Shaping a minibinder against a YdhG-like protein

Our starting design is a 63-residue minibinder, a leading loop followed by two helices, set against a YdhG-like domain-containing protein from Chitinophagaceae.

Target sequence: MENKTKFTTTDEYMATLPIESVLRAREMREIIRKAVPAATEVISYNMPAFKLDKVLVWFAGYKAHVGFYPGGTAIAVFQDDLTAYKTSKGAIQFPLDKPLPVSLINKIVKYRIKEMATPSAVKKVKSQK

Starting design: NDEGDDEPPSEELLDILLAPLADLKDGAKMTRHSSAKHFEIYKNQAAIRQRHVNRLKAKLAAQ

Backbone model:
């Protein structure tokens, strides 16, 4: 396969990954696919993503970790569950020397679905409950 | 052309574009001497993402 730097499908992207991370990135893809079967797999800003009405999450494979990008609000909400991982605004690193935290990834993806379904004005009205 | 090229400018979109940028730069750095293929891929992904960031910042500044 030629050296490709702009992707049109998730399969094209996956085919370019380092050998160290390709299997773990496939596992990430399957975890998300199972968590939200209705989502479409797309390339968004040249990275793989899962989309309902809009993109829920991105992911990526690197030499030493799998990257997961569920948005900064999700990371803040789950920060107590993420203390074992390197995080930044909008980004989580899952190192290759640990198994993926399947249950936590599921919870984060499902949080993103709820967040997108709840407009800000409606949330303001419901905050006292 | 990938998904999202014509999205309205917003601070949320800017945060989305920025989130993987450090990982992409680290990906290039970690493969620089071991894989010309992966170095080029990650470097180019970072450059593409940086161009989107720069365009978005310009649009936000014009509001």

The binder's first helix lies across the target's Y45, M47, W58, Y62 and Y69. Its second helix reaches the target's T5, F7 and T16 to P18, then returns to Y45, which the leading loop also touches. Every structure and outcome here is computed, and none is measured. Each trial edits the best design so far and is compared with it.

1. We begin with E to D at position 7 and A to E at position 19, which are predicted to destabilize the complex greatly. In the loop, D7 gains a hydrogen bond to target Y45. In the first helix, E19 meets target A91, where alanine lay against G90. The binder shifts, perhaps because a long, charged side chain fits poorly there.

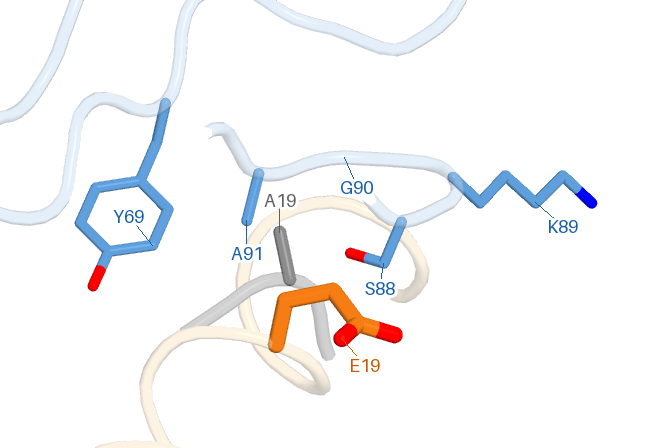
A to E at position 19 near target G90 and A91, with the old side chain gray, the new one orange and target residues blue. The close-ups each come from a single predicted structure, whose polar contacts are dashed; the text counts only contacts that most of the models share.

2. E to D at position 40 and Q to E at position 45, both in the second helix, are predicted to be neutral. Position 40 only grazes the target either way. E45 stays against target F7 but loses glutamine's hydrogen bond to the backbone of target N46, suggesting that this bond is dispensable.

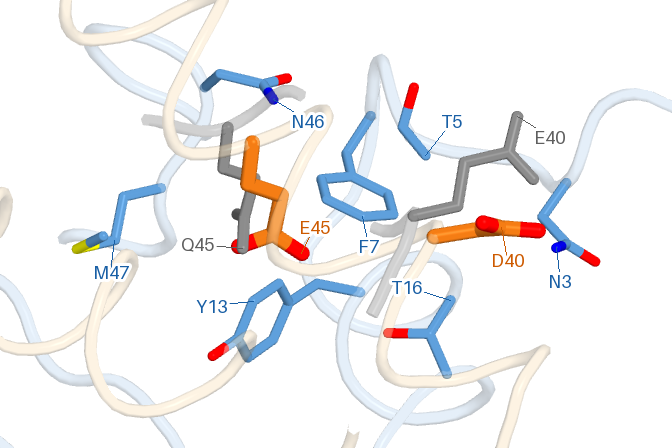
Q to E at position 45 and E to D at position 40, with target T5, F7 and N46.

3. D to E at position 2 and H to N at position 38 are predicted to diminish binding sharply. D2 hydrogen-bonded to the backbone of target Y45 and N46, while H38 bonded to the backbone of target T16 and rested on L17 and P18. Neither replacement holds a steady contact, and the binder moves. Asparagine may be too short to stand in for the ring.

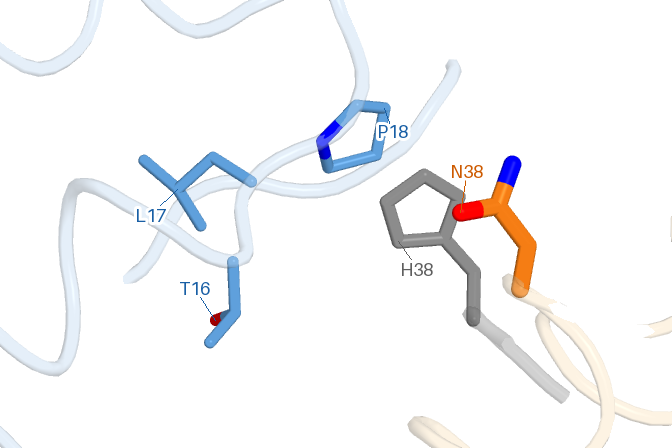
H to N at position 38, with target T16, L17 and P18.

4. M to Q at position 30 and Q to M at position 45 are predicted to stabilize the complex. Position 30, in the first helix, loosens its contact with target A64. M45 gives up the bond to target N46 and nestles against both F7 and Y13, an aromatic patch that plausibly suits its flexible, nonpolar chain. Both edits are carried forward.

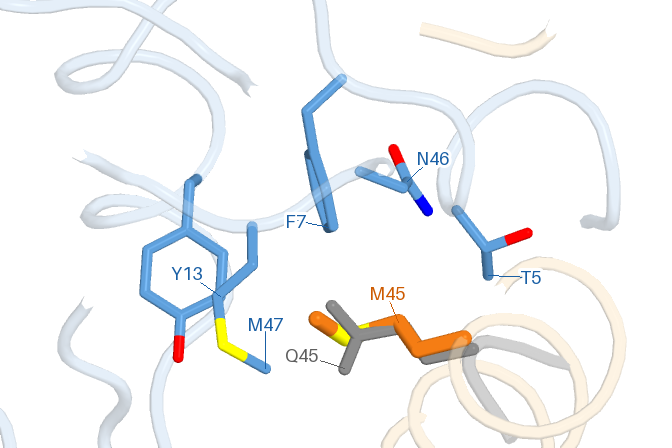
Q to M at position 45, with target F7, Y13 and N46.

5. For L to K at position 13 and D to E at position 23, in the first helix, the prediction is neutral. K13 hydrogen-bonds to target Y45, which leucine only brushed. E23 keeps the bonds to target H65 and Y69, though it merely rests against Q93. Either acid seems workable here.

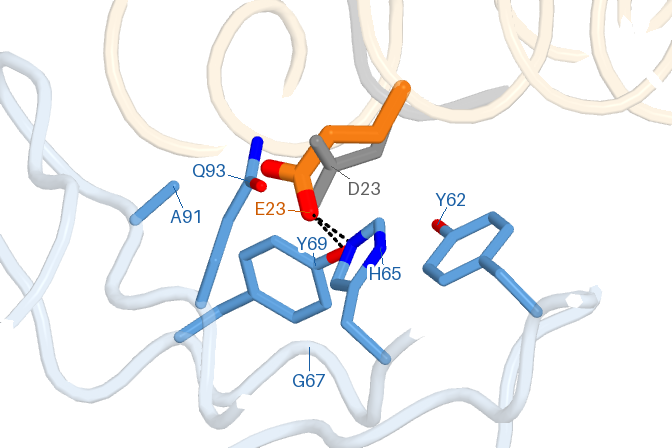
D to E at position 23, with target H65, Y69 and Q93.

6. Q to E at position 30 and I to S at position 41 are predicted to be deleterious. E30 sits closer against target K63. In the second helix, isoleucine covered target T5 and T16, whereas serine just skims F7. The lost nonpolar contact is a likely cost.

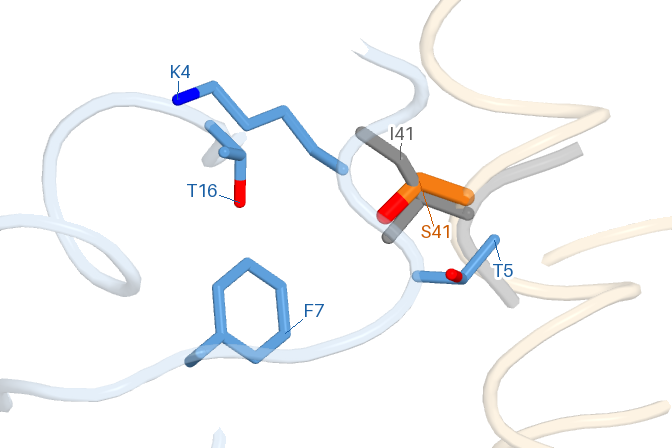
I to S at position 41, with target T5, F7 and T16.

7. I to K at position 16 and A to I at position 19 are predicted to destabilize the complex severely. I19 spreads over target K89 to A91, but K16 abandons isoleucine's contact with target W58 and approaches R112. Exchanging a greasy contact for charge repulsion probably hurts, although the edit at 19 may contribute.

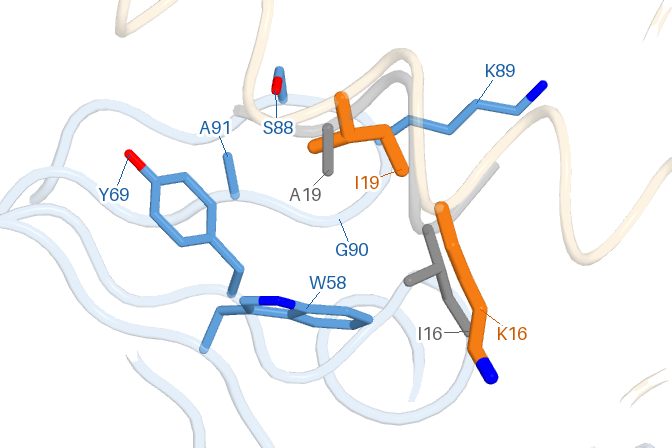
A to I at position 19 and I to K at position 16, with target W58, K89, G90 and A91.

8. L to V at position 17 and A to Y at position 36 are predicted to be strongly deleterious. L17 lay against target Y45, and A36, in the second helix, had no lasting target contact. The variant cannot be placed on the target with confidence, so contacts cannot explain the result.

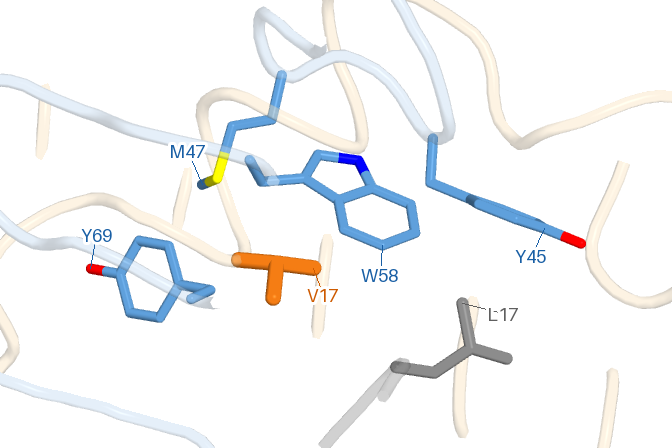
L to V at position 17, laid onto the earlier design's pose, with target Y45, M47 and W58.

9. A to L at position 19 and P to N at position 20 are predicted to diminish binding. L19 extends along target S88 to A91. N20 retains proline's contacts with target M47 and Y69 and adds hydrogen bonds to Y62 and Y69. However, binder D23 loses its bond to target H65, and binder L24 leaves M47. The new contacts may come at their neighbours' expense.

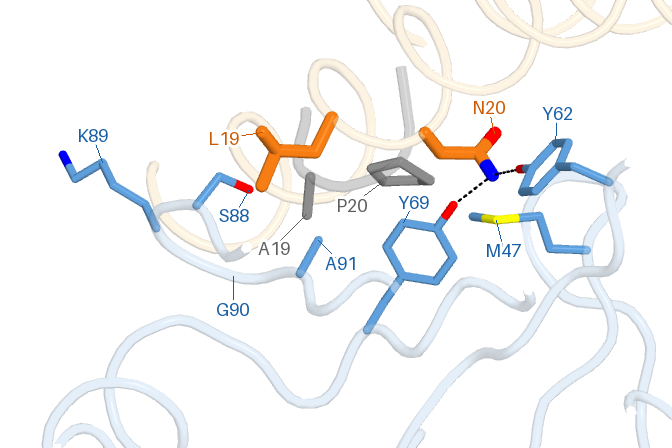
A to L at position 19 and P to N at position 20, with target M47, Y62, Y69 and G90.

10. L to M at position 24 and R to Y at position 49 are predicted to destabilize the complex. Leucine sat snugly against target M47 and Y62, which methionine hardly reaches. In the second helix, Y49 preserves arginine's bond to the backbone of target Y45 and also leans on that residue, but binder I48 slips off target N46.

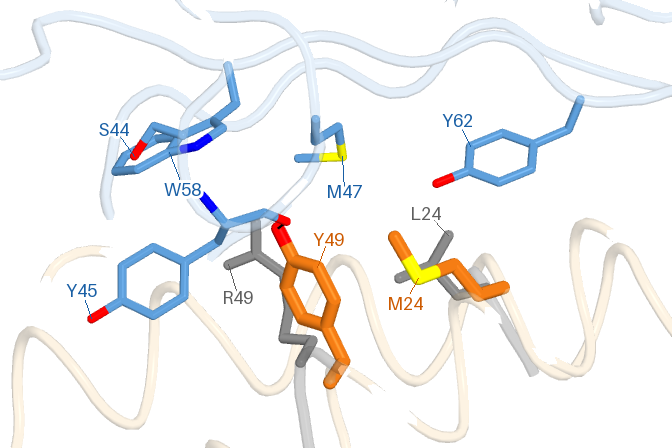
R to Y at position 49 and L to M at position 24, with target Y45, M47 and Y62.

11. E to W at position 7, together with I to S at position 41, is predicted to be deleterious. W7 finds target V55, where glutamate had no steady partner. S41 again makes only glancing contact. Two setbacks with different partners suggest that position 41 needs more bulk than serine offers.

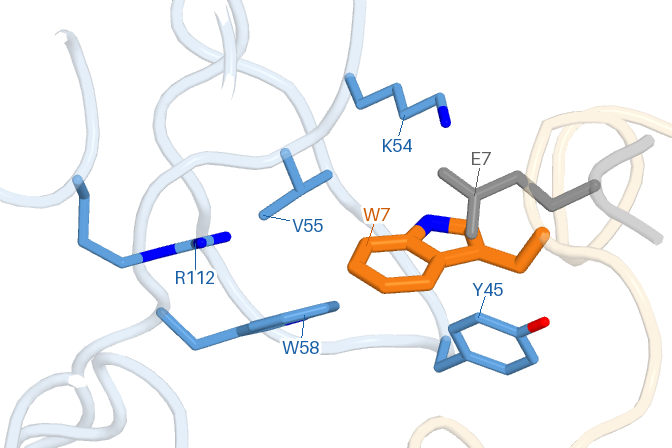
E to W at position 7, with target K54, V55 and W58.

12. P to V at position 20 and L to W at position 24 are predicted to diminish binding greatly. V20 touches target M47 and Y69, as proline did. W24 hydrogen-bonds to target Y62 but leaves M47, and binder D15 loses its salt bridge to target K89. The large indole may disturb how the helix sits.

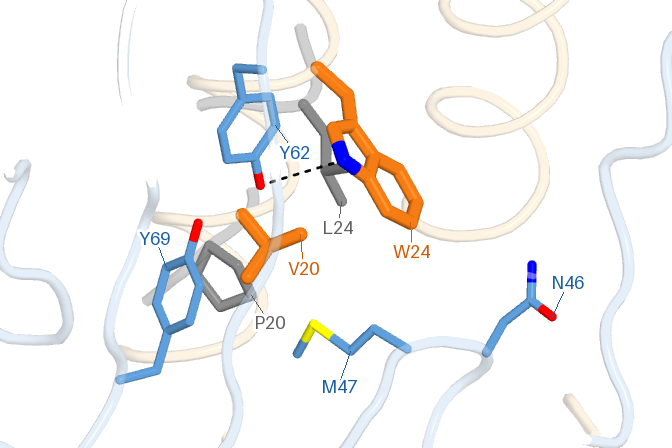
P to V at position 20 and L to W at position 24, with target M47, Y62 and Y69.

13. D to L at position 2 and L to M at position 24 are predicted to be neutral. D2 has no steady contact in the best design so far, and leucine only brushes target I43 to Y45. M24 holds target M47 but lets go of Y62. Methionine thus appears tolerable, which casts suspicion on the tyrosine in trial 10.

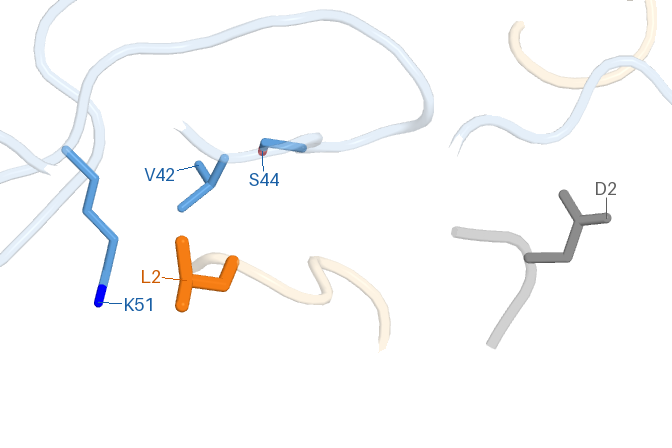
D to L at position 2, with the old binder laid onto the new pose near target V42, S44 and K51.

14. P to M at position 20 and M to R at position 45 are predicted to leave binding about the same. M20 adds target W58 to proline's contacts. R45 keeps target F7 but trades Y13 for a hydrogen bond to T16, and the binder shifts. A gain at one site could be masking a loss at the other.

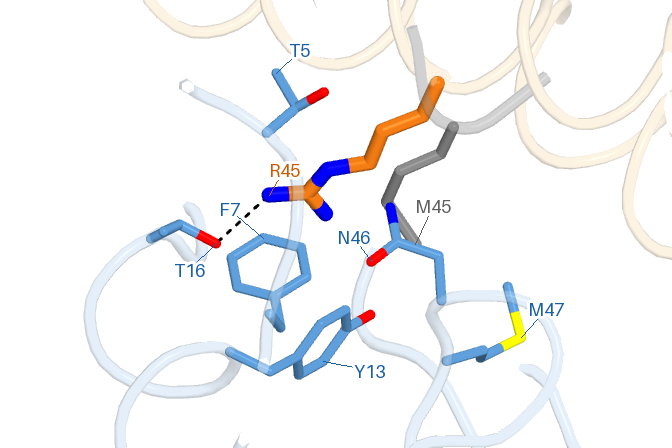
M to R at position 45, with target F7, Y13 and T16.

15. P to W at position 20 and E to W at position 40 are predicted to destabilize the complex. Position 40 still only skims target T5. W20 reaches target Y45 and W58 as well as M47 and Y69, while binder L24 loses M47. The rigid ring may crowd this site despite touching more of it.

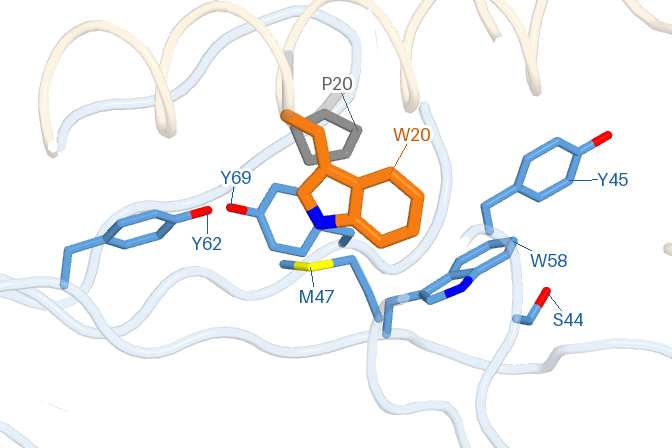
P to W at position 20, with target Y45, M47, W58 and Y69.

16. P to M at position 20 and H to F at position 52 are predicted to boost binding. M20 again spans target M47, W58 and Y69, and F52, in the second helix, lays a less polar ring against target Y45. The binder's loop gains bonds to target S44, Y45 and K51, although the salt bridge to K89 and the bond to H65 disappear. Better nonpolar packing is a plausible reason, with neither edit tested alone. Both are carried forward.

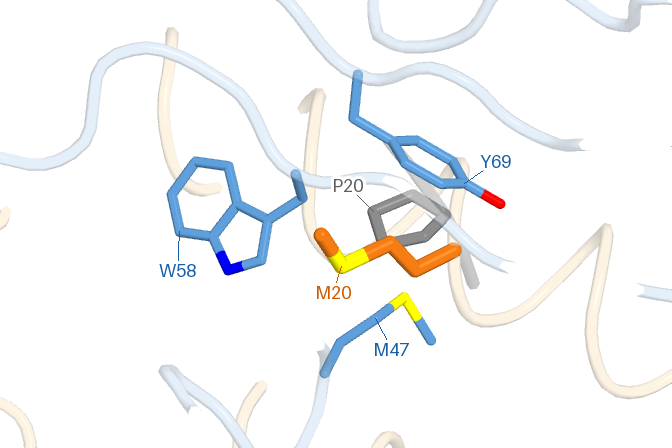
P to M at position 20, with target M47, W58 and Y69.

17. M to Y at position 20 and Q to F at position 30 are predicted to be highly deleterious. Y20 loses target W58, and binder L24 comes away from target Y62. Q30 had settled against target K63 and bonded to the backbone of A64. Phenylalanine's ring cannot make that bond and scarcely meets K63.

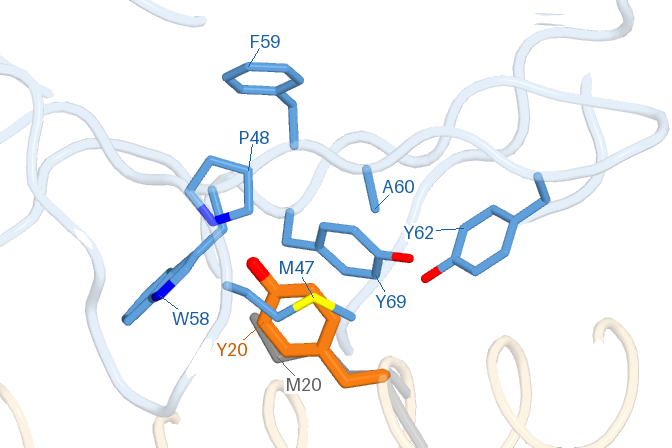
M to Y at position 20, with target M47, W58, Y62 and Y69.

The best design overall comes from trial 16 and carries M20, Q30, M45 and F52. It has a confidently modelled interface and is predicted to bind far better than the start.

Final design: NDEGDDEPPSEELLDILLAMLADLKDGAKQTRHSSAKHFEIYKNMAAIRQRFVNRLKAKLAAQ

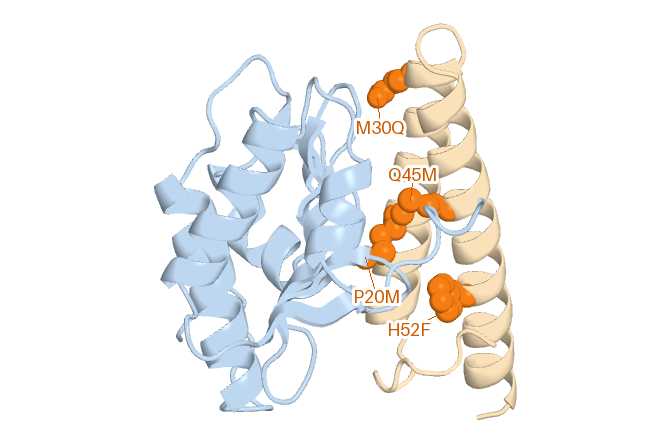
The final complex, with the target pale blue, the binder pale orange and side chains that differ from the start as orange spheres.

So what does this target want? Because the edits come in pairs, each preference is an inference. The predictions favor flexible, nonpolar side chains against its aromatic patches: methionine at binder position 20 for target M47, W58 and Y69, and at binder position 45 for target F7 and Y13. They favor F52 and L17 against target Y45, I16 against W58, L24 against M47 and Y62, and I41 against T5. The favored designs also keep a small A19 and polar anchors: an acid at 23, Q30, H38 and R49. They weigh against enlarging position 19, placing aromatic rings at 20 or 24, putting a positive charge at 16, and shrinking 38 or 41.